Side-chain swaps in a minibinder against a phosphotransferase IIA component

The binder covers a mostly helical surface of the lichenan-specific phosphotransferase enzyme IIA component from Holdemania filiformis. Leucine, isoleucine and methionine side chains form a nonpolar patch there, alongside histidines and charged residues.

Target sequence: MKMNQRDQKEMLNCSLEIIMHAGNARELCMAAVKKAMSNEMDEANAKLQEARVEFTEAHQSQTKLLTENAQAVSAEKVGIIPDILMVHAQDHFNAAYIDIDFSGLIIGLYQEVNALKEEIKELKTK

Starting binder, 66 residues: SSYASPRVRSYLSQIDGSAAEISGYMKAGANDPHNKKMIRHYLKEVEKLKDELMAEVAKEEAEAAQ

Predicted structure:
């Protein structure tokens, strides 16, 4: 049984929004880590926050689809049937979630390494 | 994604590419007439690529059922 044309187009648009925003979040995570590697910690944290904003946009699109499916099931209608593009979009979403968490940890690690480097320099000048 | 055939993965990769183009033009200025034209262009490409993707999936499912 096929979804109607309006629901098919809405699923496509939501899938595309997830792909765009999750992709942006992942690129921002890579850029944030590179800034931390260069000890540009304010920029690193700013880019990670931008990644979180992008992920929030992707999450809103995912939530919209989940809410619509729950409403259709409650009304005993045909629910949203995920296609392979939606599965692909969910892969990007989960990857972005993981990238944000690990990028935060990596940035935190560089903050501690950079602080220890400064303490070592201070000890060597005495 | 590792379960998808090379042809299906190629369509998904092309859709990812079109999504990146849309995002880039939106960031460049979504109200600019040229950027709006390019955004509409890539949206149409995504629709075409999705139709081709779904056709390829159906073809591969039919072949697997033989």
């Amino acid at each position: 049984m096929k979804m109607n044309q309006r629901d098919q187009k809405e699923m496509l648009n939501c899938s595309l929004e997830i792909i765009m925003h999750a992709g942006n979040a992942r690129e921002l995570c890579m850029a944030a880590v590179k800034k931390a590697m260069s000890n540009e910690m304010d920029e690193a944290n700013a880019k990670l926050q931008e990644a979180r904003v992008e992920f929030t946009e992707a999450h809103q699109s995912q939530t919209k689809l989940l809410t619509e499916n729950a409403q259709a099931v409650s009304a005993e209608k045909v629910g949203i049937i995920p296609d392979i593009l939606m599965v692909h979009a969910q892969d990007h979403f989960n990857a972005a979630y993981i990238d944000i968490d690990f990028s935060g940890l990596i940035i935190g690690l560089y903050q501690e390494v950079n602080a220890l480097k400064e303490e070592i320099k201070e000890l060597k000048t005495k | 994604s590792s379960y998808a055939s090379p042809r299906v993965r190629s369509y998904l990769s092309q859709i990812d590419g079109s999504a990146a183009e849309i995002s880039g033009y939106m960031k460049a200025g979504a109200n600019d007439p040229h950027n709006k034209k390019m955004i509409r262009h890539y949206l149409k490409e995504v629709e075409k690529l999705k139709d081709e993707l779904m056709a390829e999936v159906a073809k591969e499912e039919a072949e697997a059922a033989q």

All structures and outcomes here are computed, and none has been confirmed by experiment. Each variant is made from the running best, initially the starting binder, and compared with it. Swaps always refer to binder residues.

1. Do D16→R and L53→M reduce the binder's affinity for the target? Prediction: Yes, greatly. In the binder's first helix, D16 hydrogen-bonds to target H88 and H92, while L53 in the second helix rests against target I84. Arginine is longer than aspartate and opposite in charge, so it may suit the histidines poorly. The variant has no reliable modelled placement, however, and neither swap can be singled out.

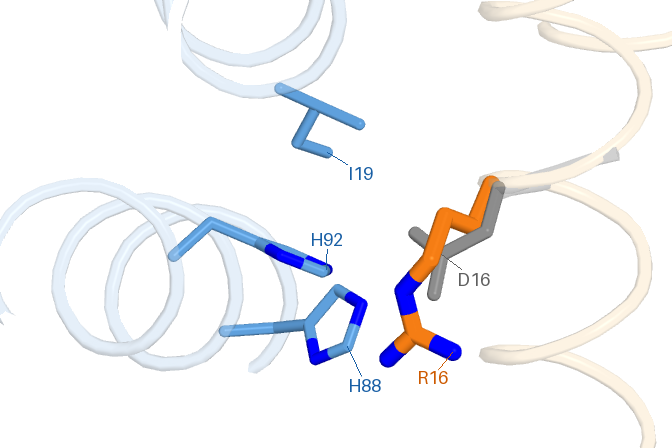
D16→R overlaid on the earlier pose, with the old side chain gray, the new one orange and target I19, H88 and H92 blue. Each close-up shows one of several predicted models, with close polar atoms joined by dashes; the text follows the consensus of the predictions, so the two can differ.

2. For binding, is the variant with E47→K and K50→L an upgrade or a downgrade? Prediction: A large downgrade. In the second helix, E47 only grazes target K9 and L12, whereas K50 lies against target L12 and L85 and forms a salt bridge with target D83. The new arrangement is uncertain, but leucine cannot keep that bridge, and a lysine at 47 might repel target K9.

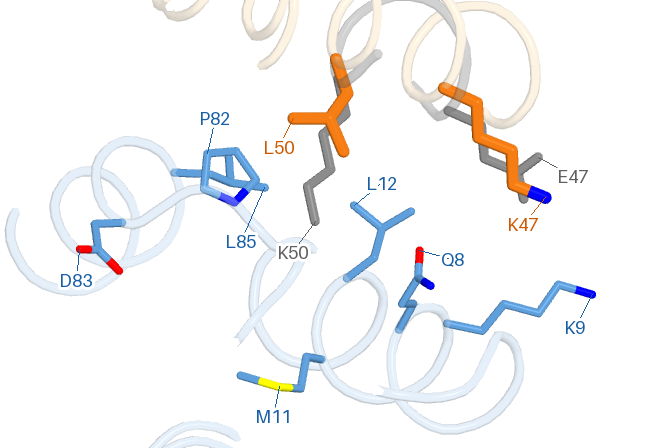
E47→K and K50→L, with target residues including K9, L12, D83 and L85.

3. Assume M26→K and E47→L are introduced. Is binding expected to drop? Prediction: Yes, it drops. K26 gains a salt bridge with target E17, L47 meets target L12, and binder M54 reaches target I84. Binder K50 loses its contact with target L85, but the contacts alone do not explain the decline.

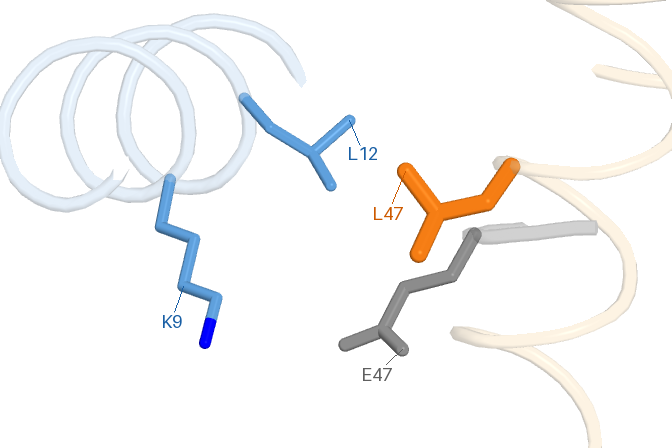
E47→L beside target K9 and L12.

4. Do E47→Y and M54→L impair binding? Prediction: Yes, binding is impaired. Y47 leans on target L12 and hydrogen-bonds to target N13. Further along the second helix, L54 hardly reaches target D83, where methionine had rested. That loosening, or the loss of the acid at 47, may outweigh the new contacts.

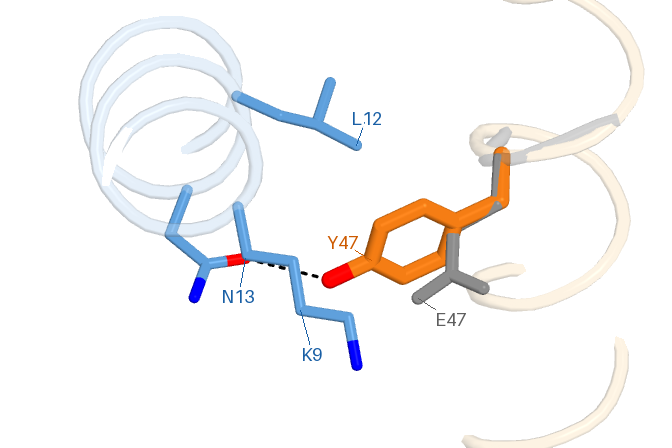
E47→Y beside target K9, L12 and N13.

5. How do S10→N and L12→F alter the interaction with the target? Prediction: It is enhanced, and both swaps enter the running best. In the first helix, F12 keeps leucine's contacts with target L85 and H88 and adds target I84. Binder Y3 gains a hydrogen bond to target D91, though binder D16 sits less snugly against target H88. Position 10 has no lasting contact either way, so the ring's broader nonpolar coverage is the likelier cause, although it is not tested alone.

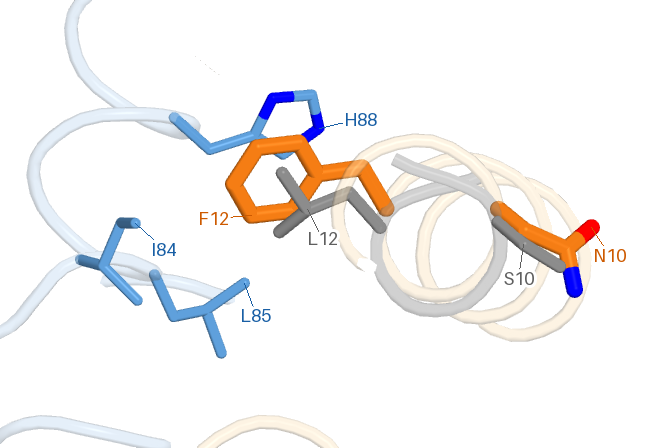
L12→F and S10→N, with target I84, L85 and H88.

6. Do Y3→F and G24→A reduce affinity? Prediction: Yes, sharply. Y3, in a loop near the binder's N-terminus, lies on target I84 and V87 and hydrogen-bonds to target D91. Phenylalanine holds no stable contact, and binder K50 and V57 lose target L12 and I84, respectively. Position 24 stays out of contact, which suggests that the tyrosine hydroxyl helps anchor the loop.

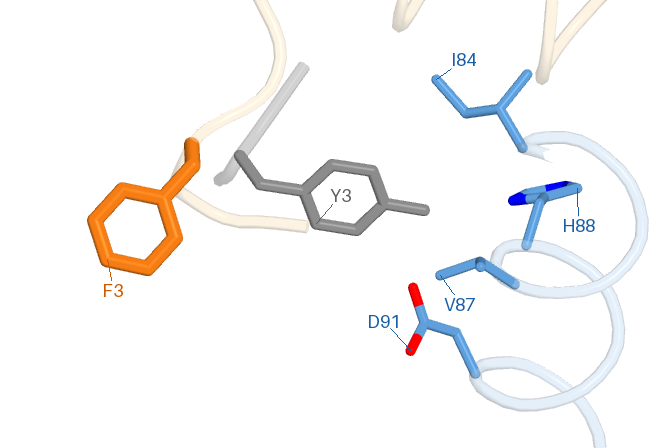
Y3→F with target I84, V87, H88 and D91.

7. Is the variant with F12→Y and D16→E an upgrade or a downgrade for binding? Prediction: A large downgrade, with no dependable placement on the target. Tyrosine adds a hydroxyl where F12 meets target I84, L85 and H88, while glutamate lengthens the acid that bonds to target H88 and H92. Either change could disturb a close fit.

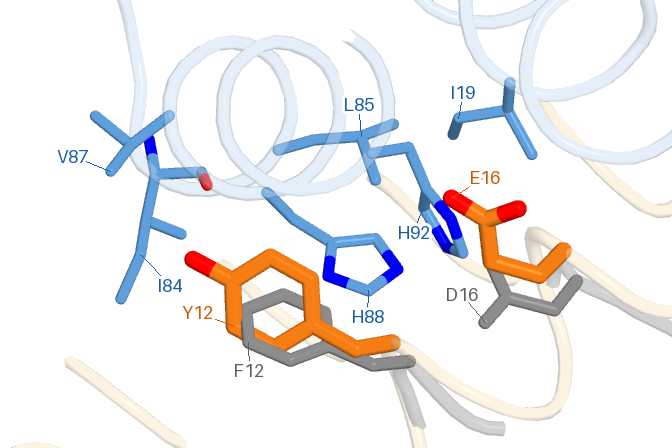
F12→Y and D16→E overlaid on the earlier pose, with target residues including I84, L85, H88 and H92.

8. Suppose Y3→Q and V57→I are introduced. Is binding expected to drop? Prediction: Yes, steeply. Q3 gives up tyrosine's contacts with target I84, V87 and D91, and I57 only brushes target I84, where valine had packed. Binder S23 also loses its hydrogen bond to target N24, and binder D16 and K50 lose some packing. Polarity without a ring may be insufficient at position 3.

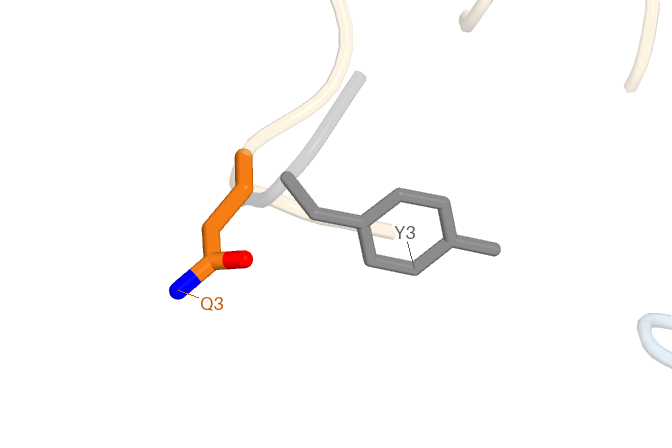
Y3→Q, with the old binder overlaid on the new pose and no target residue near enough to draw.

9. Do I22→M and E47→Q impair binding? Prediction: Yes, it weakens. Position 22 touches target M20 with either side chain, and binder M26 now joins it. In the running best, E47 forms a salt bridge with target K9. Neutral Q47 instead settles against target L12, which binder K50 no longer touches. The lost charge pair is a plausible cause.

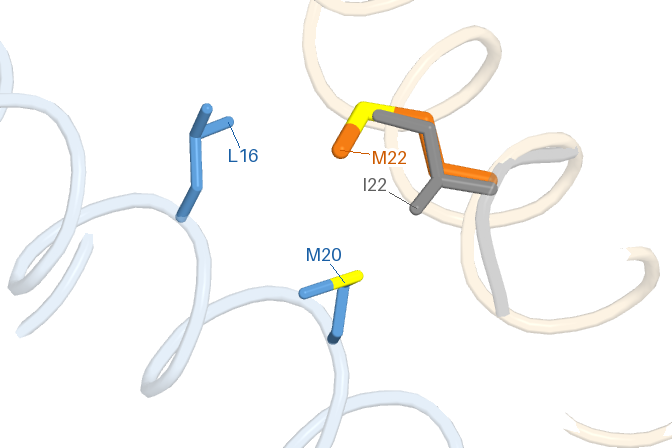
I22→M beside target L16 and M20.

10. How do V8→W and V46→Y alter the interaction? Prediction: It is greatly diminished. W8 turns a faint contact with target I84 into a firm one. Where V46 touched target L16, Y46 spans target L12, L16 and L85 and hydrogen-bonds to the target backbone. Yet the binder shifts, losing the Y3 bond to target D91, the F12 contact with target I84 and the K50 bridge to target D83. The added bulk probably pushes it out of position.

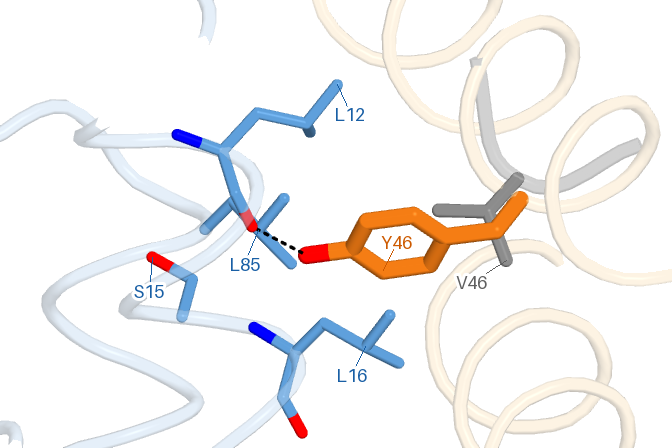
V46→Y with target L12, S15, L16 and L85.

11. Do I15→V and K50→A reduce affinity? Prediction: Yes, by a wide margin. V15 keeps isoleucine's contact with target L85, but A50 scarcely reaches target L12 and L85 and cannot pair with target D83. Binder V46 also loses target L16, while binder L53 gains target L85. Shortening residue 50 seems the likelier cost.

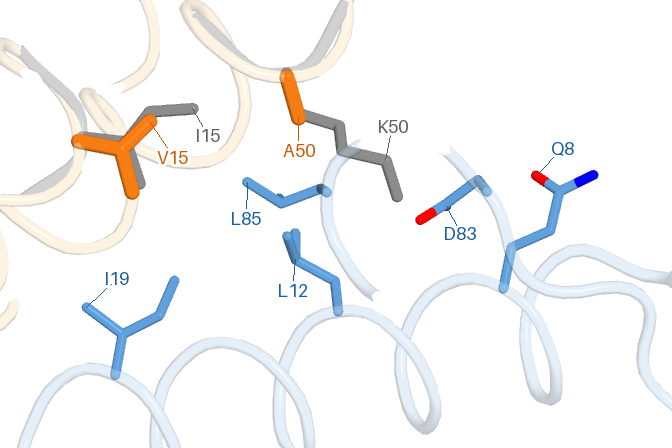
K50→A and I15→V, with target Q8, L12, I19, D83 and L85.

12. For binding, are A19→L and K50→E together an upgrade or a downgrade? Prediction: A large downgrade, and the binder's position becomes uncertain. Glutamate would put a negative charge near target D83, formerly lysine's partner. Leucine might also crowd target L16, I19 and M20, which A19 only skims.

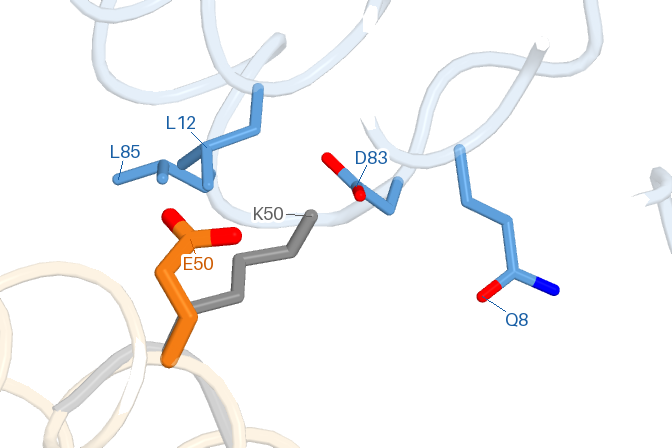
K50→E overlaid on the earlier pose, with target Q8, L12, D83 and L85.

13. Assume S1→T and L53→F are introduced. Is binding expected to drop? Prediction: Yes, severely. S1 makes only a glancing contact with target D91, while L53 sits against target I84. A rigid ring may not fit at 53, but there is no trustworthy model of the complex to check this against.

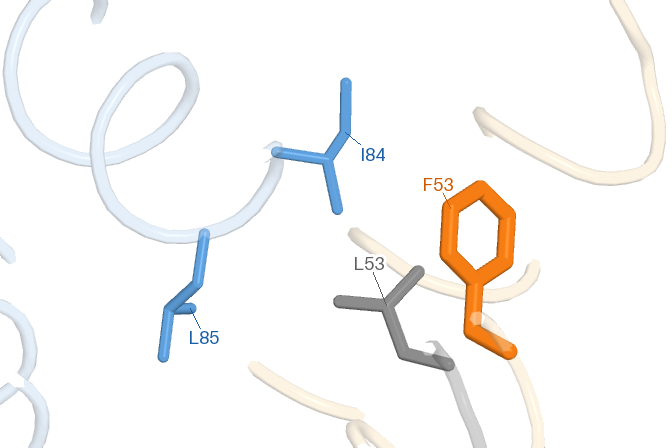
L53→F beside target I84 and L85.

14. Do S1→R and Y3→H impair binding? Prediction: Yes, heavily. Neither new residue stays on the target, so the loop's contacts with target I84, V87 and D91 disappear, and binder K50 loses target L12. Histidine is both aromatic and polar, but it may lack tyrosine's reach.

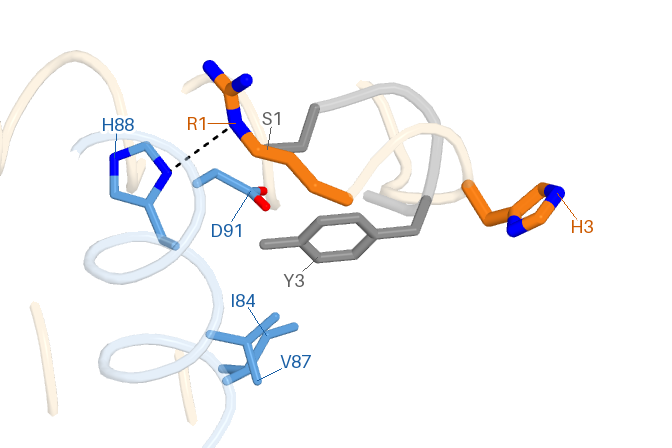
Y3→H and S1→R, with target I84, V87, H88 and D91.

15. How do S18→D and K50→Y alter the interaction? Prediction: It is enhanced, and both swaps join the running best. Y50 keeps lysine's contacts with target L12 and L85, and replaces the salt bridge to target D83 with packing and a hydrogen bond. Binder Y3 gains a bond to the backbone of target H88, and binder D16 and A19 close onto target H88 and M20, respectively. Position 18 has no lasting contact, though it could contribute indirectly. Lysine and tyrosine both combine length with a hydrogen-bond donor, which may set them apart from leucine, alanine and glutamate at 50.

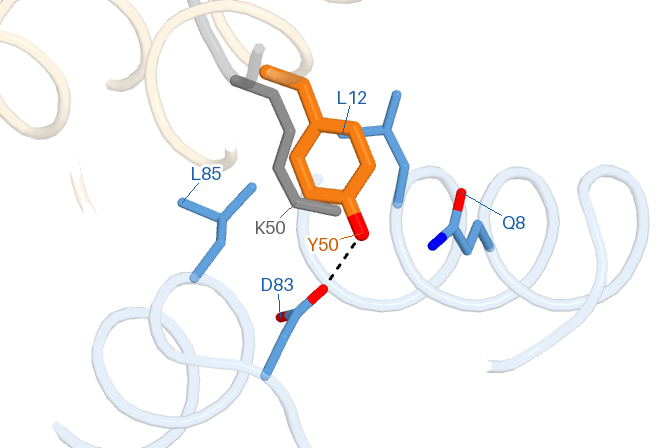
K50→Y with target Q8, L12, D83 and L85.

16. Do D16→E and A19→S reduce affinity? Prediction: Yes, greatly. E16 loses aspartate's hydrogen bonds to target H88 and H92, and S19 leaves target M20. The binder shifts, separating its I22, E47 and V57 from target M20, K9 and I84, respectively. Both variants containing E16 fare badly, suggesting that the acid's length matters, although each includes another swap.

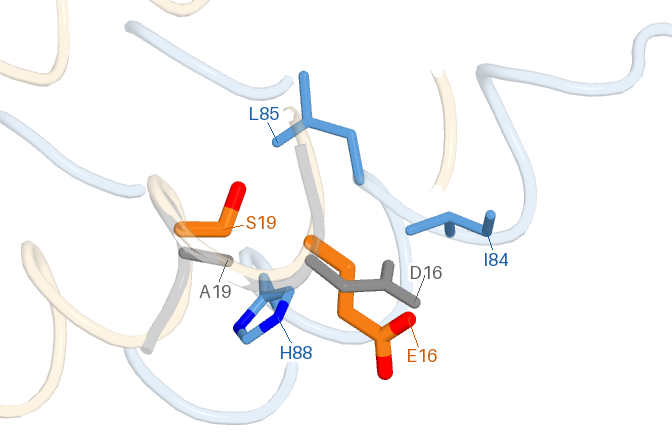
D16→E and A19→S, with the old binder overlaid on the new pose and target I84, L85 and H88 drawn.

17. Is the variant with S13→A and D32→E an upgrade or a downgrade for binding? Prediction: Neither; it is roughly a sideways move, and the running best stays. Position 13 in the first helix and position 32 in a loop make no persistent target contact before or after, which probably explains why so little changes.

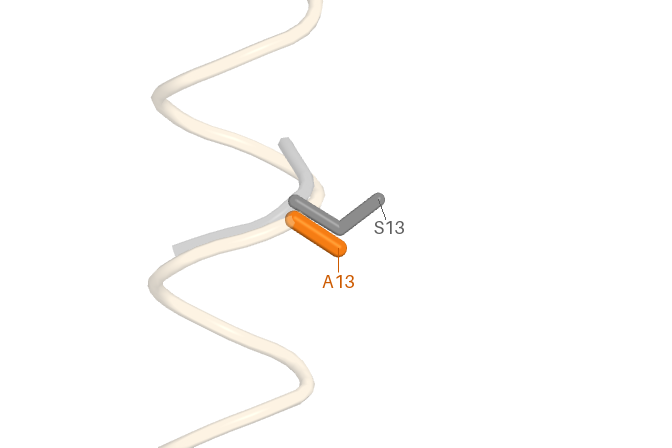
S13→A, with no target residue near enough to draw.

The overall best is variant 15, which carries S10→N, L12→F, S18→D and K50→Y. Its interface is modelled with confidence, and it is predicted to bind far better than the starting binder.

Final binder: SSYASPRVRNYFSQIDGDAAEISGYMKAGANDPHNKKMIRHYLKEVEKLYDELMAEVAKEEAEAAQ

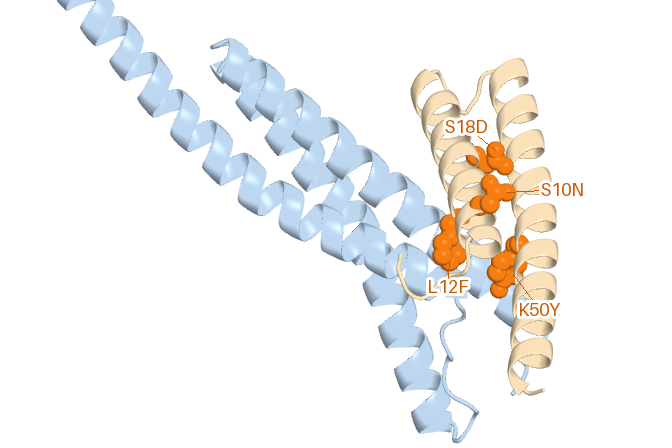
The whole final complex, with the target pale blue, the binder pale orange and the side chains that differ from the start as orange spheres.

Because the swaps come in pairs, preferences at single positions remain inferences. The predictions favor nonpolar cover over target I84 and L85, supplied by binder F12, I15, L53 and V57. Around that patch they favor tyrosine at binder position 3 for target D91, aspartate at 16 for target H88 and H92, and glutamate at 47 for target K9. Position 50 does best with a long hydrogen-bond donor, especially tyrosine, that lies across target L12 and L85 and reaches target D83. Binder A19 and I22 cover target M20, while binder S23 and K27, never varied, pair with target N24 and E54.

The predictions disfavor replacing binder Y3 or E47, lengthening residue 16, making residue 50 acidic or purely nonpolar, and placing bulky rings at 46 or 53. They also caution against adding contacts at the expense of those already in place.